Tuning a nanobody against a LiaF-like domain

The starting design was a 124-residue nanobody, modelled with its binding loops against the strands and short loops of its target, the cell wall-active antibiotics response LiaF-like C-terminal domain-containing protein of Sphaerimonospora thailandensis. The structures and changes in binding described here all came from computation, and none was measured.

Target sequence: MNGIPKKTGRFVWHPVGAVQIGDYAVSVGEGRLDLSDLALGPGARVRFNASVSVGQLTVIVPATARVEVHGYARLGEVKIGHRVEDGTGVRFDRVLEPEVTGTSDAPTIELHVRAGIGDVEVRPAA

Starting nanobody: QVQLVESGGGLVQAGDSLRVSCAGSGFTFIIKLLGWFRQAPGKEREFVASINYFGNTNYADSVRGRFTISRDNAESMMYLQMNSLKPEDTAVYYCAAGLFKLYPQTSEEEYDYWGQGTQVTVSS

Here is the predicted structure of the unmutated complex.
């Protein structure tokens, strides 16, 4: 018996609205979760969970939001902005502050990212 | 932290073979995208070959059929076997490592960690 069907390949997601907030997962391969065009109102708080069992996960975050990143890799690398931690059982939490709004009403994204074997990168949109 | 050290460069004659090696360190070396790049005098650094975690490879057209990239994850090594060498293969050869990719990537920006290089010189 196989349990949950495996997702293998390269997956790209580009959420823009509220119905797309939630969970994104790859079993084996690459995931790219591009949040750069996500529409958030002032003071909004949303949560995303993204994971890869074996492979690489990239999350692009908007420069207009405060992003609370909770990163984990069982074996691998977690890169958040310019900061990197790697090894076994890596837990790396970091807040990316908004650069362009300059007010206290910037939206907040709570972002949980994890890899089993592999790498996670969270970076601001260019 | 991944660190990379190349070895095995040298002076050879056209038509000869040479193998260059890259010793990797760090817990995550085995999952990295690995590649070889080269820089000839007066030229920009160019892609040579890449190999991902699964052993899938990509080669520059100029070396396809003559060069073979391989990796030995148990020993944290990557190799480039260079056959039928030509004077235009003369360059400093760099090993490089980047994040896991399903497909071997050819652009320098996909590689975050670089060795110091090893000189390969092919006499005509």
């Amino acid at each position: 018996m196989n349990g949950i069907p495996k997702k293998t390949g390269r997956f790209v997601w580009h959420p823009v609205g509220a119905v797309q907030i939630g969970d994104y997962a790859v079993s084996v391969g690459e995931g790219r979760l591009d949040l750069s065009d996500l529409a958030l109102g002032p003071g909004a708080r949303v949560r995303f969970n993204a994971s890869v069992s074996v492979g690489q996960l990239t999350v692009i975050v908007p420069a207009t939001a405060r992003v609370e990143v909770h990163g984990y890799a069982r074996l691998g690398e977690v890169k958040i902005g310019h900061r990197v931690e790697d090894g076994t059982g890596v837990r790396f939490d970091r807040v990316l502050e908004p650069e362009v709004t300059g007010t206290s009403d910037a939206p907040t994204i709570e972002l949980h990212v994890r890899a089993g074997i592999g790498d996670v990168e969270v970076r601001p949109a260019a | 932290q991944v660190q990379l050290v190349e070895s095995g460069g040298g002076l050879v004659q056209a038509g000869d073979s040479l193998r260059v090696s890259c010793a990797g360190s760090g817990f995550t070396f085995i999952i990295k995208l690995l590649g070889w790049f080269r820089q000839a005098p007066g030229k920009e650094r160019e892609f040579v070959a890449s190999i991902n975690y699964f052993g899938n490879t990509n080669y520059a057209d100029s070396v396809r059929g003559r060069f073979t990239i391989s990796r030995d994850n148990a020993e944290s090594m990557m190799y480039l076997q260079m056959n039928s060498l030509k004077p235009e293969d003369t360059a400093v050869y760099y090993c490089a490592a980047g994040l896991f990719k399903l497909y071997p990537q050819t652009s320098e920006e996909e590689y975050d960690y670089w060795g110091q290089g090893t000189q390969v010189t092919v006499s005509s």

Residues are numbered sequentially along each chain, with no antibody scheme. In the nanobody's CDR1, Phe27, Thr28 and Ile31 rested on the target's Gly87, Gly76 and Gly118, respectively, while Lys32 formed salt bridges with Glu77 and Asp119. Phe54 of CDR2 met the target's Val28. CDR3 laid Leu99, Phe100, Lys101 and Leu102 along a stretch that included the target's Glu30, Gln56 and Asp119, and its Tyr113 hydrogen-bonded to Glu77. Framework Gln1 made a backbone hydrogen bond to the target's Asp86.

Each trial mutated the nanobody and was compared with the parent, the best design up to that point.

Trial 1. The K32R + L99G variant's predicted affinity sank below the parent's. No reliable binding pose emerged. Lys32 had paired with the target's Glu77 and Asp119, and Leu99 had rested on Gln56 and Asp119. Arginine keeps the charge but changes its shape, while glycine removes a side chain and loosens the loop. Either could have been responsible.

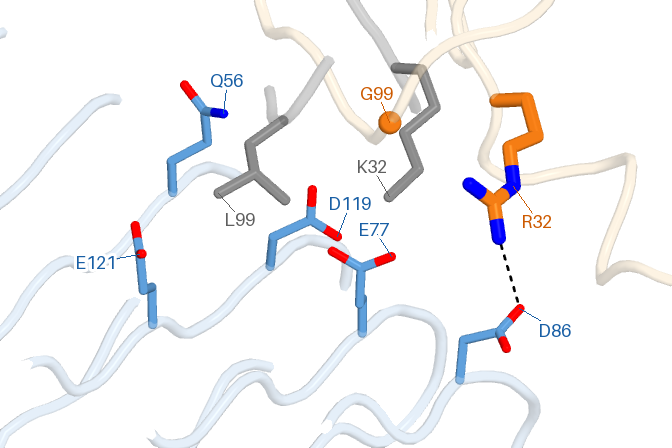
K32R + L99G near the target's Gln56, Glu77 and Asp119, with old side chains in gray, new ones in orange and target residues in blue. Here and below, any dashes link polar atoms that lie close in one sampled model; a bond that most other predictions lack is treated as absent in the text.

Trial 2. Once F100I was introduced, the modelled interaction stayed about the same. Phe100 in CDR3 had covered the target's Gly29, Glu30, Gly55 and Gln56. Isoleucine reached only Gly55 but kept the backbone hydrogen bond to Asp119. Elsewhere, Lys32 lost its salt bridge to Asp119, while the binder's Ile30 and Ile31 gained contact with Leu75, and Tyr53 with Ile117. Gains and losses may have cancelled, and the parent was kept.

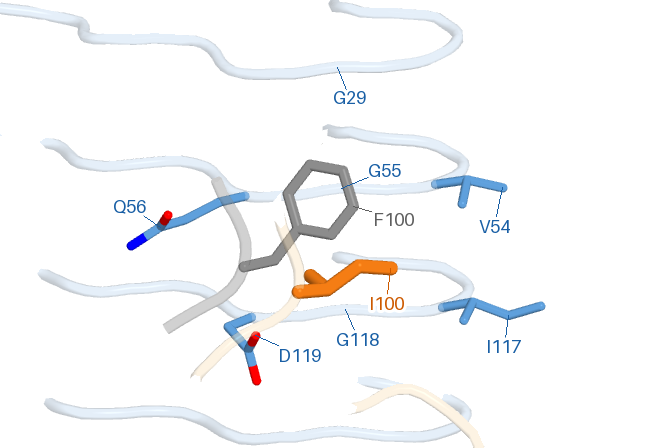
F100I beside the target's Gly29, Gly55, Gln56 and Asp119.

Trial 3. Introducing I31N + F100Y brought a steep decline in predicted binding. The variant had no dependable pose. Ile31 had lain on the target's Gly118, and Phe100 around Gly55. Both mutations put polar groups where nonpolar ones had been, which can be costly without a hydrogen-bond partner, but their effects could not be separated.

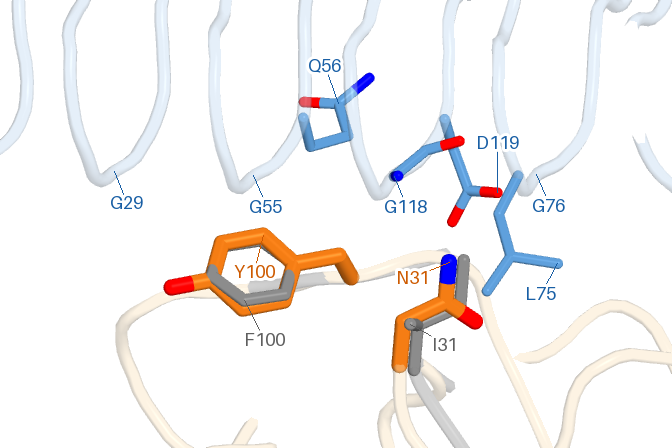
I31N + F100Y laid onto the parent's pose, near the target's Gly29, Gly55, Leu75 and Gly118.

Trial 4. In the K32R + K101L variant, the computed bond with the target was weaker than in the parent. Its placement was again uncertain. Leucine removed a positive charge from CDR3 beside the target's Glu30, and arginine reshaped the one facing Glu77 and Asp119. Sharing K32R with trial 1 cast suspicion on that mutation, though it was never tested alone.

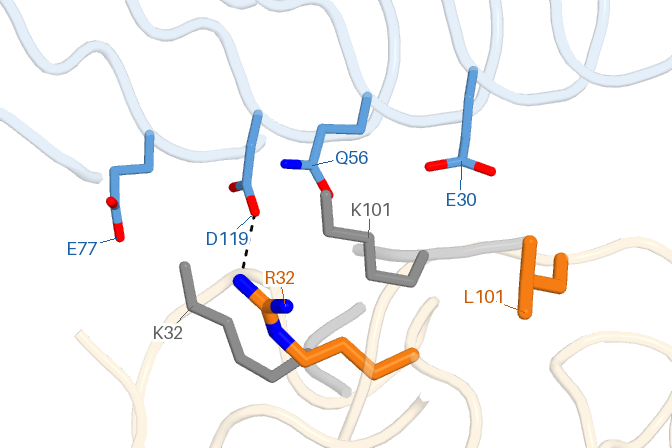
K32R + K101L with the target's Glu30, Glu77 and Asp119.

Trial 5. For D112R, predicted binding improved greatly. Asp112 in CDR3 had made no lasting contact, whereas arginine formed salt bridges with the target's Glu77 and Glu121, despite the like charge of Lys79 nearby. The binder's Ile31 also gained contact with Leu75. Swapping a short acid for a long basic side chain probably suited this mostly acidic patch. The variant became the parent.

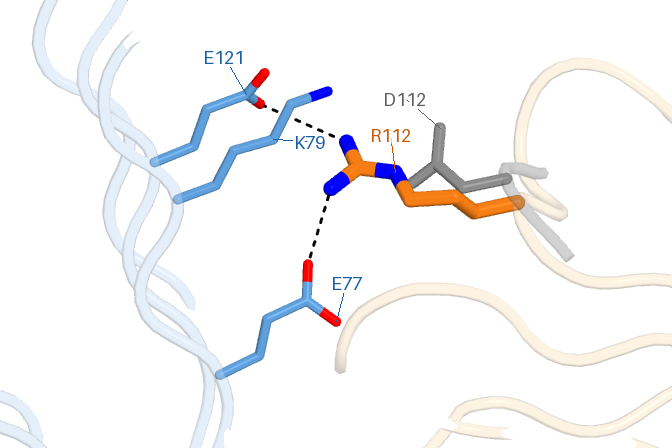
D112R among the target's Glu77, Lys79 and Glu121.

Trial 6. The I31Y + K101R variant's affinity was expected to fall below the parent's. Ile31 had touched the target's Leu75, Ile117 and Gly118. Tyrosine left Leu75 but added Gly76 and Asp119, hydrogen-bonding to Asp119 and the Glu77 backbone. Arg101 still touched Glu30 but lacked the salt bridge that Lys101 made in this parent, and the binder's Gln1 slipped off Val84. The losses may have outweighed the new bonds.

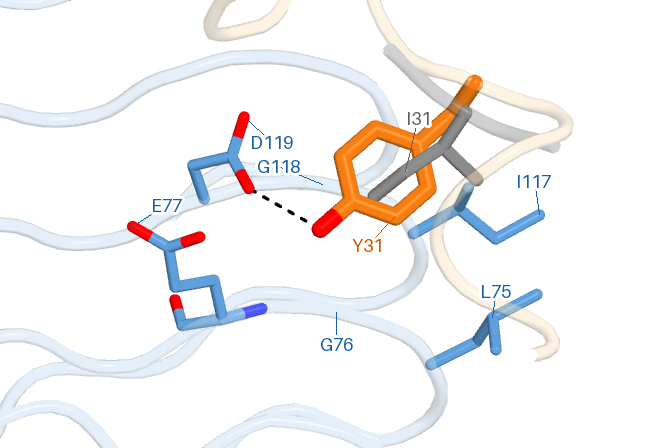
I31Y near the target's Leu75, Gly76, Glu77, Ile117, Gly118 and Asp119.

Trial 7. With L99G + L102D in place, the predicted interaction weakened sharply. No trustworthy pose was found. Leu102 had rested on the target's Gly9 and Gly29, with a backbone hydrogen bond to Glu30, so aspartate plausibly brought an unwelcome negative charge next to that acid. Glycine also removed Leu99's cover over Gln56 and Asp119.

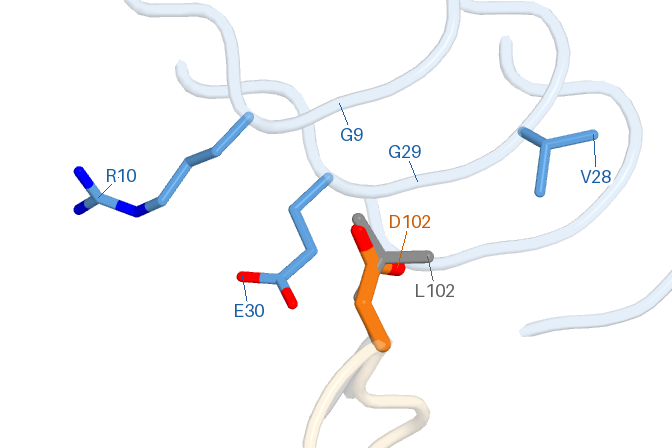
L102D laid onto the parent's pose, beside the target's Gly9, Gly29 and Glu30.

Trial 8. Making Y53R + L99F produced a large drop in modelled binding. Tyr53 in CDR2 had only grazed the target's Val54 and Ile117, and arginine found no stable partner. Phe99 kept leucine's contacts and extended to Glu77 and Glu121, while the binder's Gln1 lost Val84. A ring with no hydrogen-bonding group may sit poorly among acids, but the contacts did not explain so large a drop.

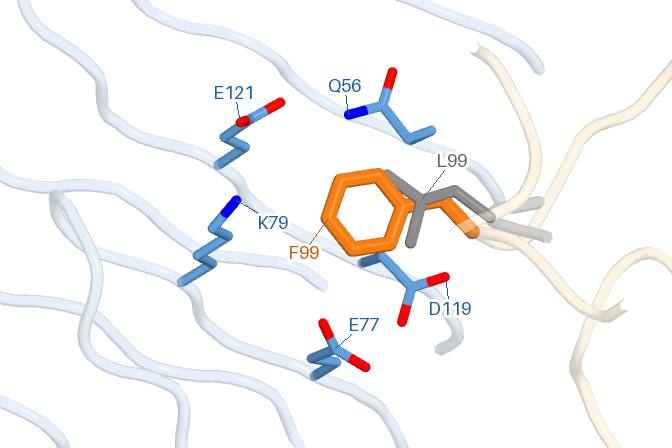
L99F facing the target's Gln56, Glu77, Asp119 and Glu121.

Trial 9. In the I31L + L99V variant, the predicted hold on the target was looser than the parent's. Leu31 kept the target's Leu75 and Ile117 but lost Gly118. Val99 touched Gln56 and Asp119 as leucine had, and the binder's Gln1 left Val84. Both swaps preserved nonpolar character, suggesting that shape mattered at one or both sites.

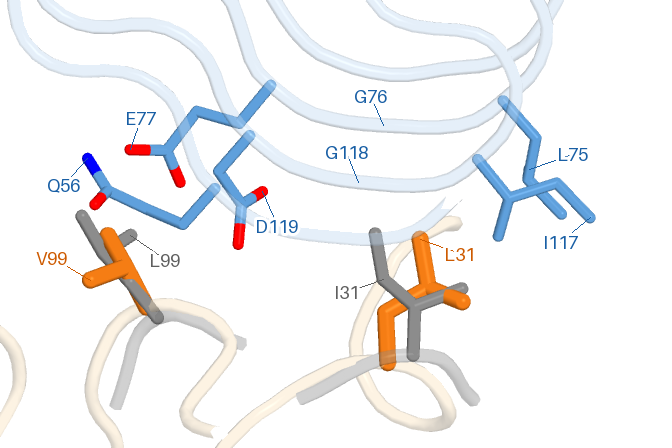
I31L + L99V with the target's Gln56, Leu75, Ile117, Gly118 and Asp119.

Trial 10. For T28Y, computed binding deteriorated badly. Thr28 in CDR1 had sat against the target's Gly76 and Asp86, hydrogen-bonding to the latter. Tyrosine gave up Gly76 and that bond, spreading over Leu75, Asp86, Gly87 and Thr88 and bonding to the backbone of Gly87 and Thr88. The binder's Gln1 lost Val84. Despite its wider reach, the ring may have been too bulky for the loop to sit well.

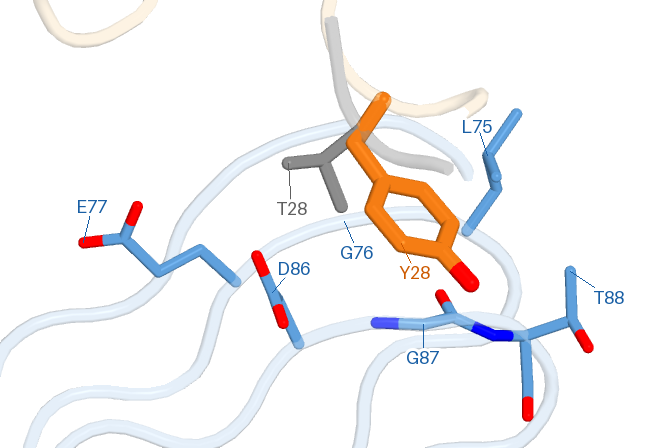
T28Y beside the target's Leu75, Gly76, Asp86, Gly87 and Thr88.

Trial 11. The F27K + I31Y variant's predicted affinity rose far above the parent's. Lys27 gave up phenylalanine's contact with the target's Gly87 and merely brushed Leu75 and Thr88. Tyr31 kept all of isoleucine's partners, including Leu75 this time, and added Gly76 and Asp119. It also hydrogen-bonded to Asp119 and the backbone of Glu77 and Gly118. The binder's Tyr53 settled against Val54 and Phe100 against Glu30, while Thr28 let go of Asp86. The contrast with trial 6 suggested that tyrosine's value depended on the mutation accompanying it. This pair was carried forward.

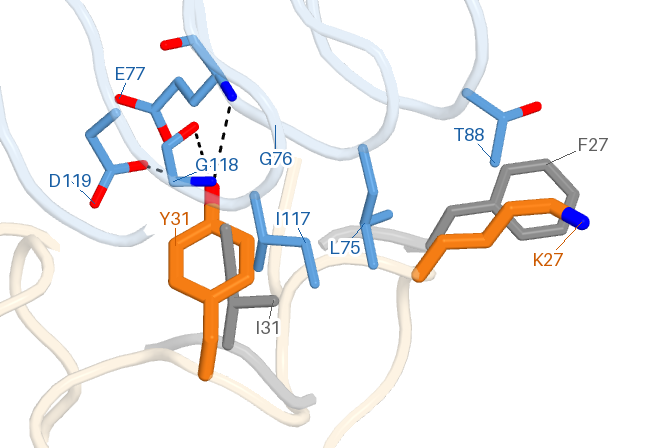
F27K + I31Y with the target's Leu75, Glu77, Thr88, Gly118 and Asp119.

Trial 12. Once the reversion Y31I was made, the modelled interaction weakened. Isoleucine retained the target's Leu75, Ile117 and Gly118 but lost the rest of tyrosine's contacts, including its hydrogen bonds. The binder's Thr28 regained Asp86 and touched Gly87, while Phe100 left Glu30. This isolated a benefit of Tyr31 with Lys27 present, probably because its ring covered the glycines while its hydroxyl found polar partners.

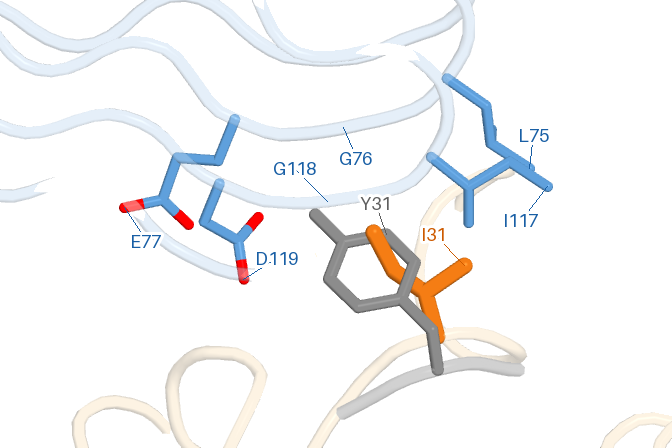
Y31I against the target's Leu75, Gly76, Glu77, Ile117, Gly118 and Asp119.

Trial 13. Introducing L99R + K101L led to a severe decline in predicted binding. Arg99 kept the target's Gln56 but lost Asp119, and formed no salt bridge. Leu101 touched Glu30 without lysine's charge pairing. The binder's Phe100 also came off Glu30 and Gln56, and Arg112 lost its salt bridge to Glu121, suggesting a disturbance across CDR3.

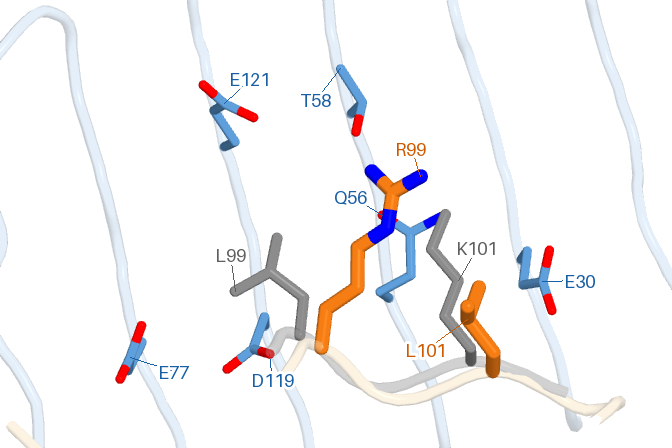
L99R + K101L near the target's Glu30, Gln56, Asp119 and Glu121.

Trial 14. In the K32P variant, the bond with the target was predicted to be far weaker than in the parent. The nanobody no longer had a convincing pose. Proline cannot reproduce lysine's salt bridges with the target's Glu77 and Asp119, and it also restricts the backbone. Lost charge, a distorted CDR1 or both could account for the result.

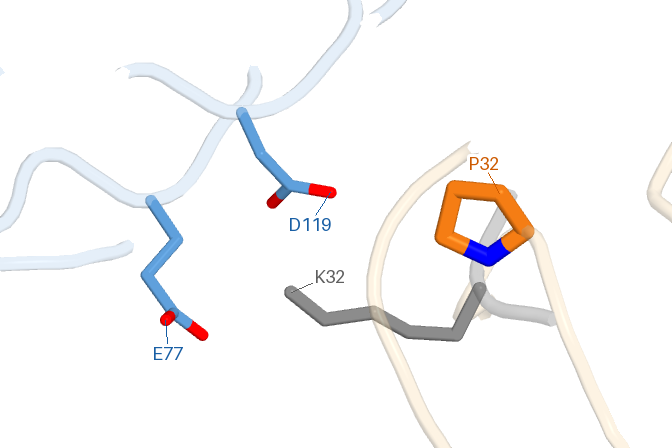
K32P laid onto the parent's pose, opposite the target's Glu77 and Asp119.

Trial 15. For L99R + Y113F, expected binding worsened. Here Arg99 kept leucine's contacts and formed a salt bridge with the target's Glu121, and Phe100 gained a backbone hydrogen bond to Gln56. However, Phe113 in CDR3 lost tyrosine's hydrogen bond and contact with Glu77, and the binder's Gln1 lost Val84. The missing hydroxyl was a plausible cause, though arginine could have shared the blame.

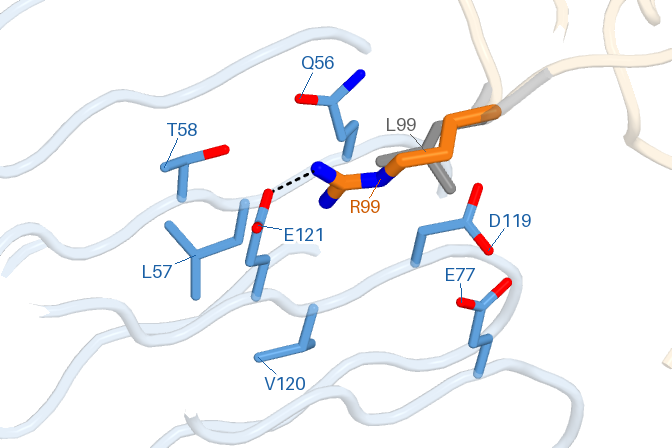
L99R among the target's Gln56, Glu77, Asp119 and Glu121.

Trial 16. The Y31N + F100M variant's computed affinity slipped below the parent's. Asn31 reached only the target's Leu75, bonding to its backbone. Met100 kept Gly55 and the backbone bond to Asp119, but traded Gly29, Glu30 and Gln56 for Val54, Ile117 and Gly118. The binder's Thr28 regained Asp86 and touched Gly87. Given trial 12, losing Tyr31 probably contributed, leaving methionine's effect unclear.

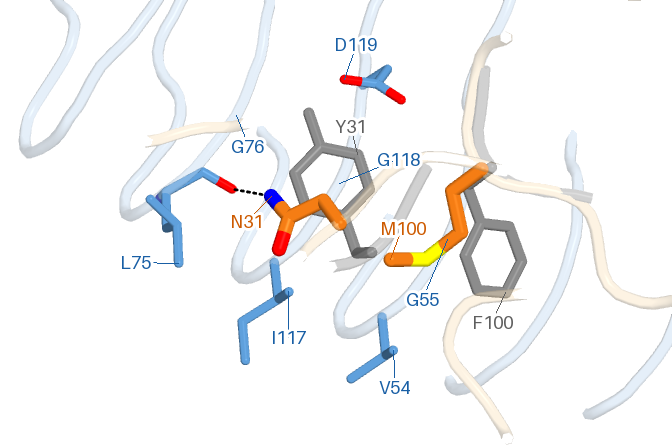
Y31N + F100M with the target's Val54, Gly55, Leu75, Gly118 and Asp119.

Trial 17. Once L99W + K101R was introduced, the predicted interaction strengthened. Trp99 kept the target's Gln56 and Asp119, extended to Lys79 and Glu121, and hydrogen-bonded to Glu77. Arg101 only skimmed Glu30 and Gln56, giving up lysine's salt bridge. The binder's Phe100 left Glu30, and Arg112 lost its salt bridges to Glu77 and Glu121. Tryptophan's broad ring and its NH donor, which phenylalanine lacks, may have repaid these losses, although neither mutation was tested alone. Both were kept.

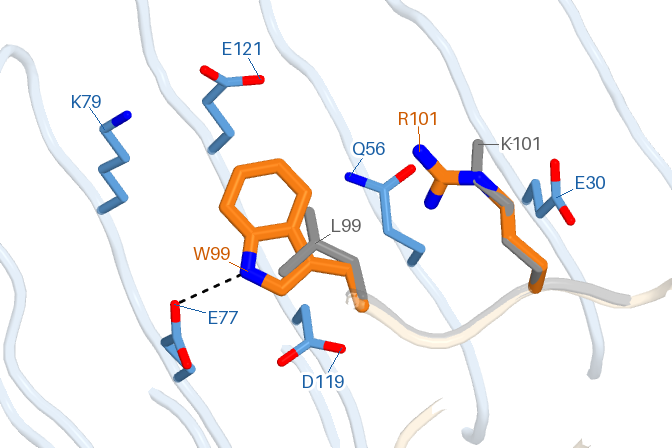
L99W + K101R with the target's Glu30, Gln56, Glu77, Lys79, Asp119 and Glu121.

That variant was the best design overall. It carried F27K + I31Y + L99W + K101R + D112R, had a confidently modelled interface and was predicted to bind far better than the start.

Final nanobody: QVQLVESGGGLVQAGDSLRVSCAGSGKTFIYKLLGWFRQAPGKEREFVASINYFGNTNYADSVRGRFTISRDNAESMMYLQMNSLKPEDTAVYYCAAGWFRLYPQTSEEEYRYWGQGTQVTVSS

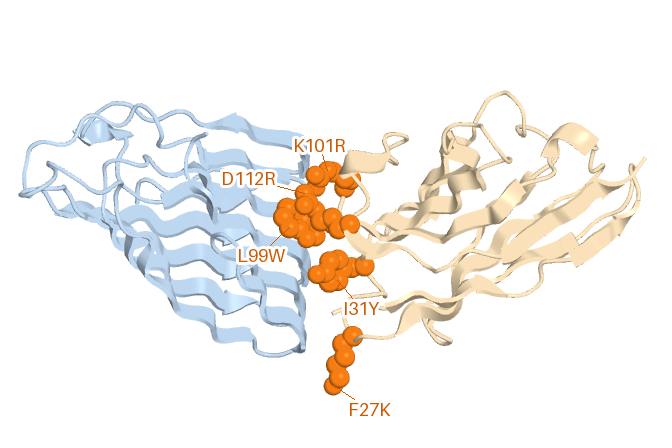
The final complex, with the target in pale blue, the binder in pale orange and side chains that differ from the start as orange spheres.

Against this target, the predictions favored meeting the acidic patch of Glu77, Asp119 and Glu121 with positive charge and hydrogen-bonding aromatics. On the binder, that meant Lys32, Tyr31 (with Lys27 present), Tyr113 and probably Trp99. Arginine clearly beat aspartate at 112, although its salt bridges were absent from the final model. Beside that patch, the target's glycine-rich surface appeared to suit nonpolar side chains, with Phe100 over Gly29 and Gly55 and Leu102 over Gly9 and Gly29, each backed by a backbone hydrogen bond. Isoleucine did about as well at 100.

The predictions disfavored proline at binder position 32, and tyrosine in place of the small Thr28. With less certainty, because they came in pairs, they also argued against arginine at 32 or 53, glycine or arginine at 99, leucine at 101, aspartate at 102, asparagine at 31 and removing the hydroxyl of Tyr113. Touching more of the target was no guarantee of better predicted binding, since a side chain's worth seemed to depend on how the surrounding loops settled.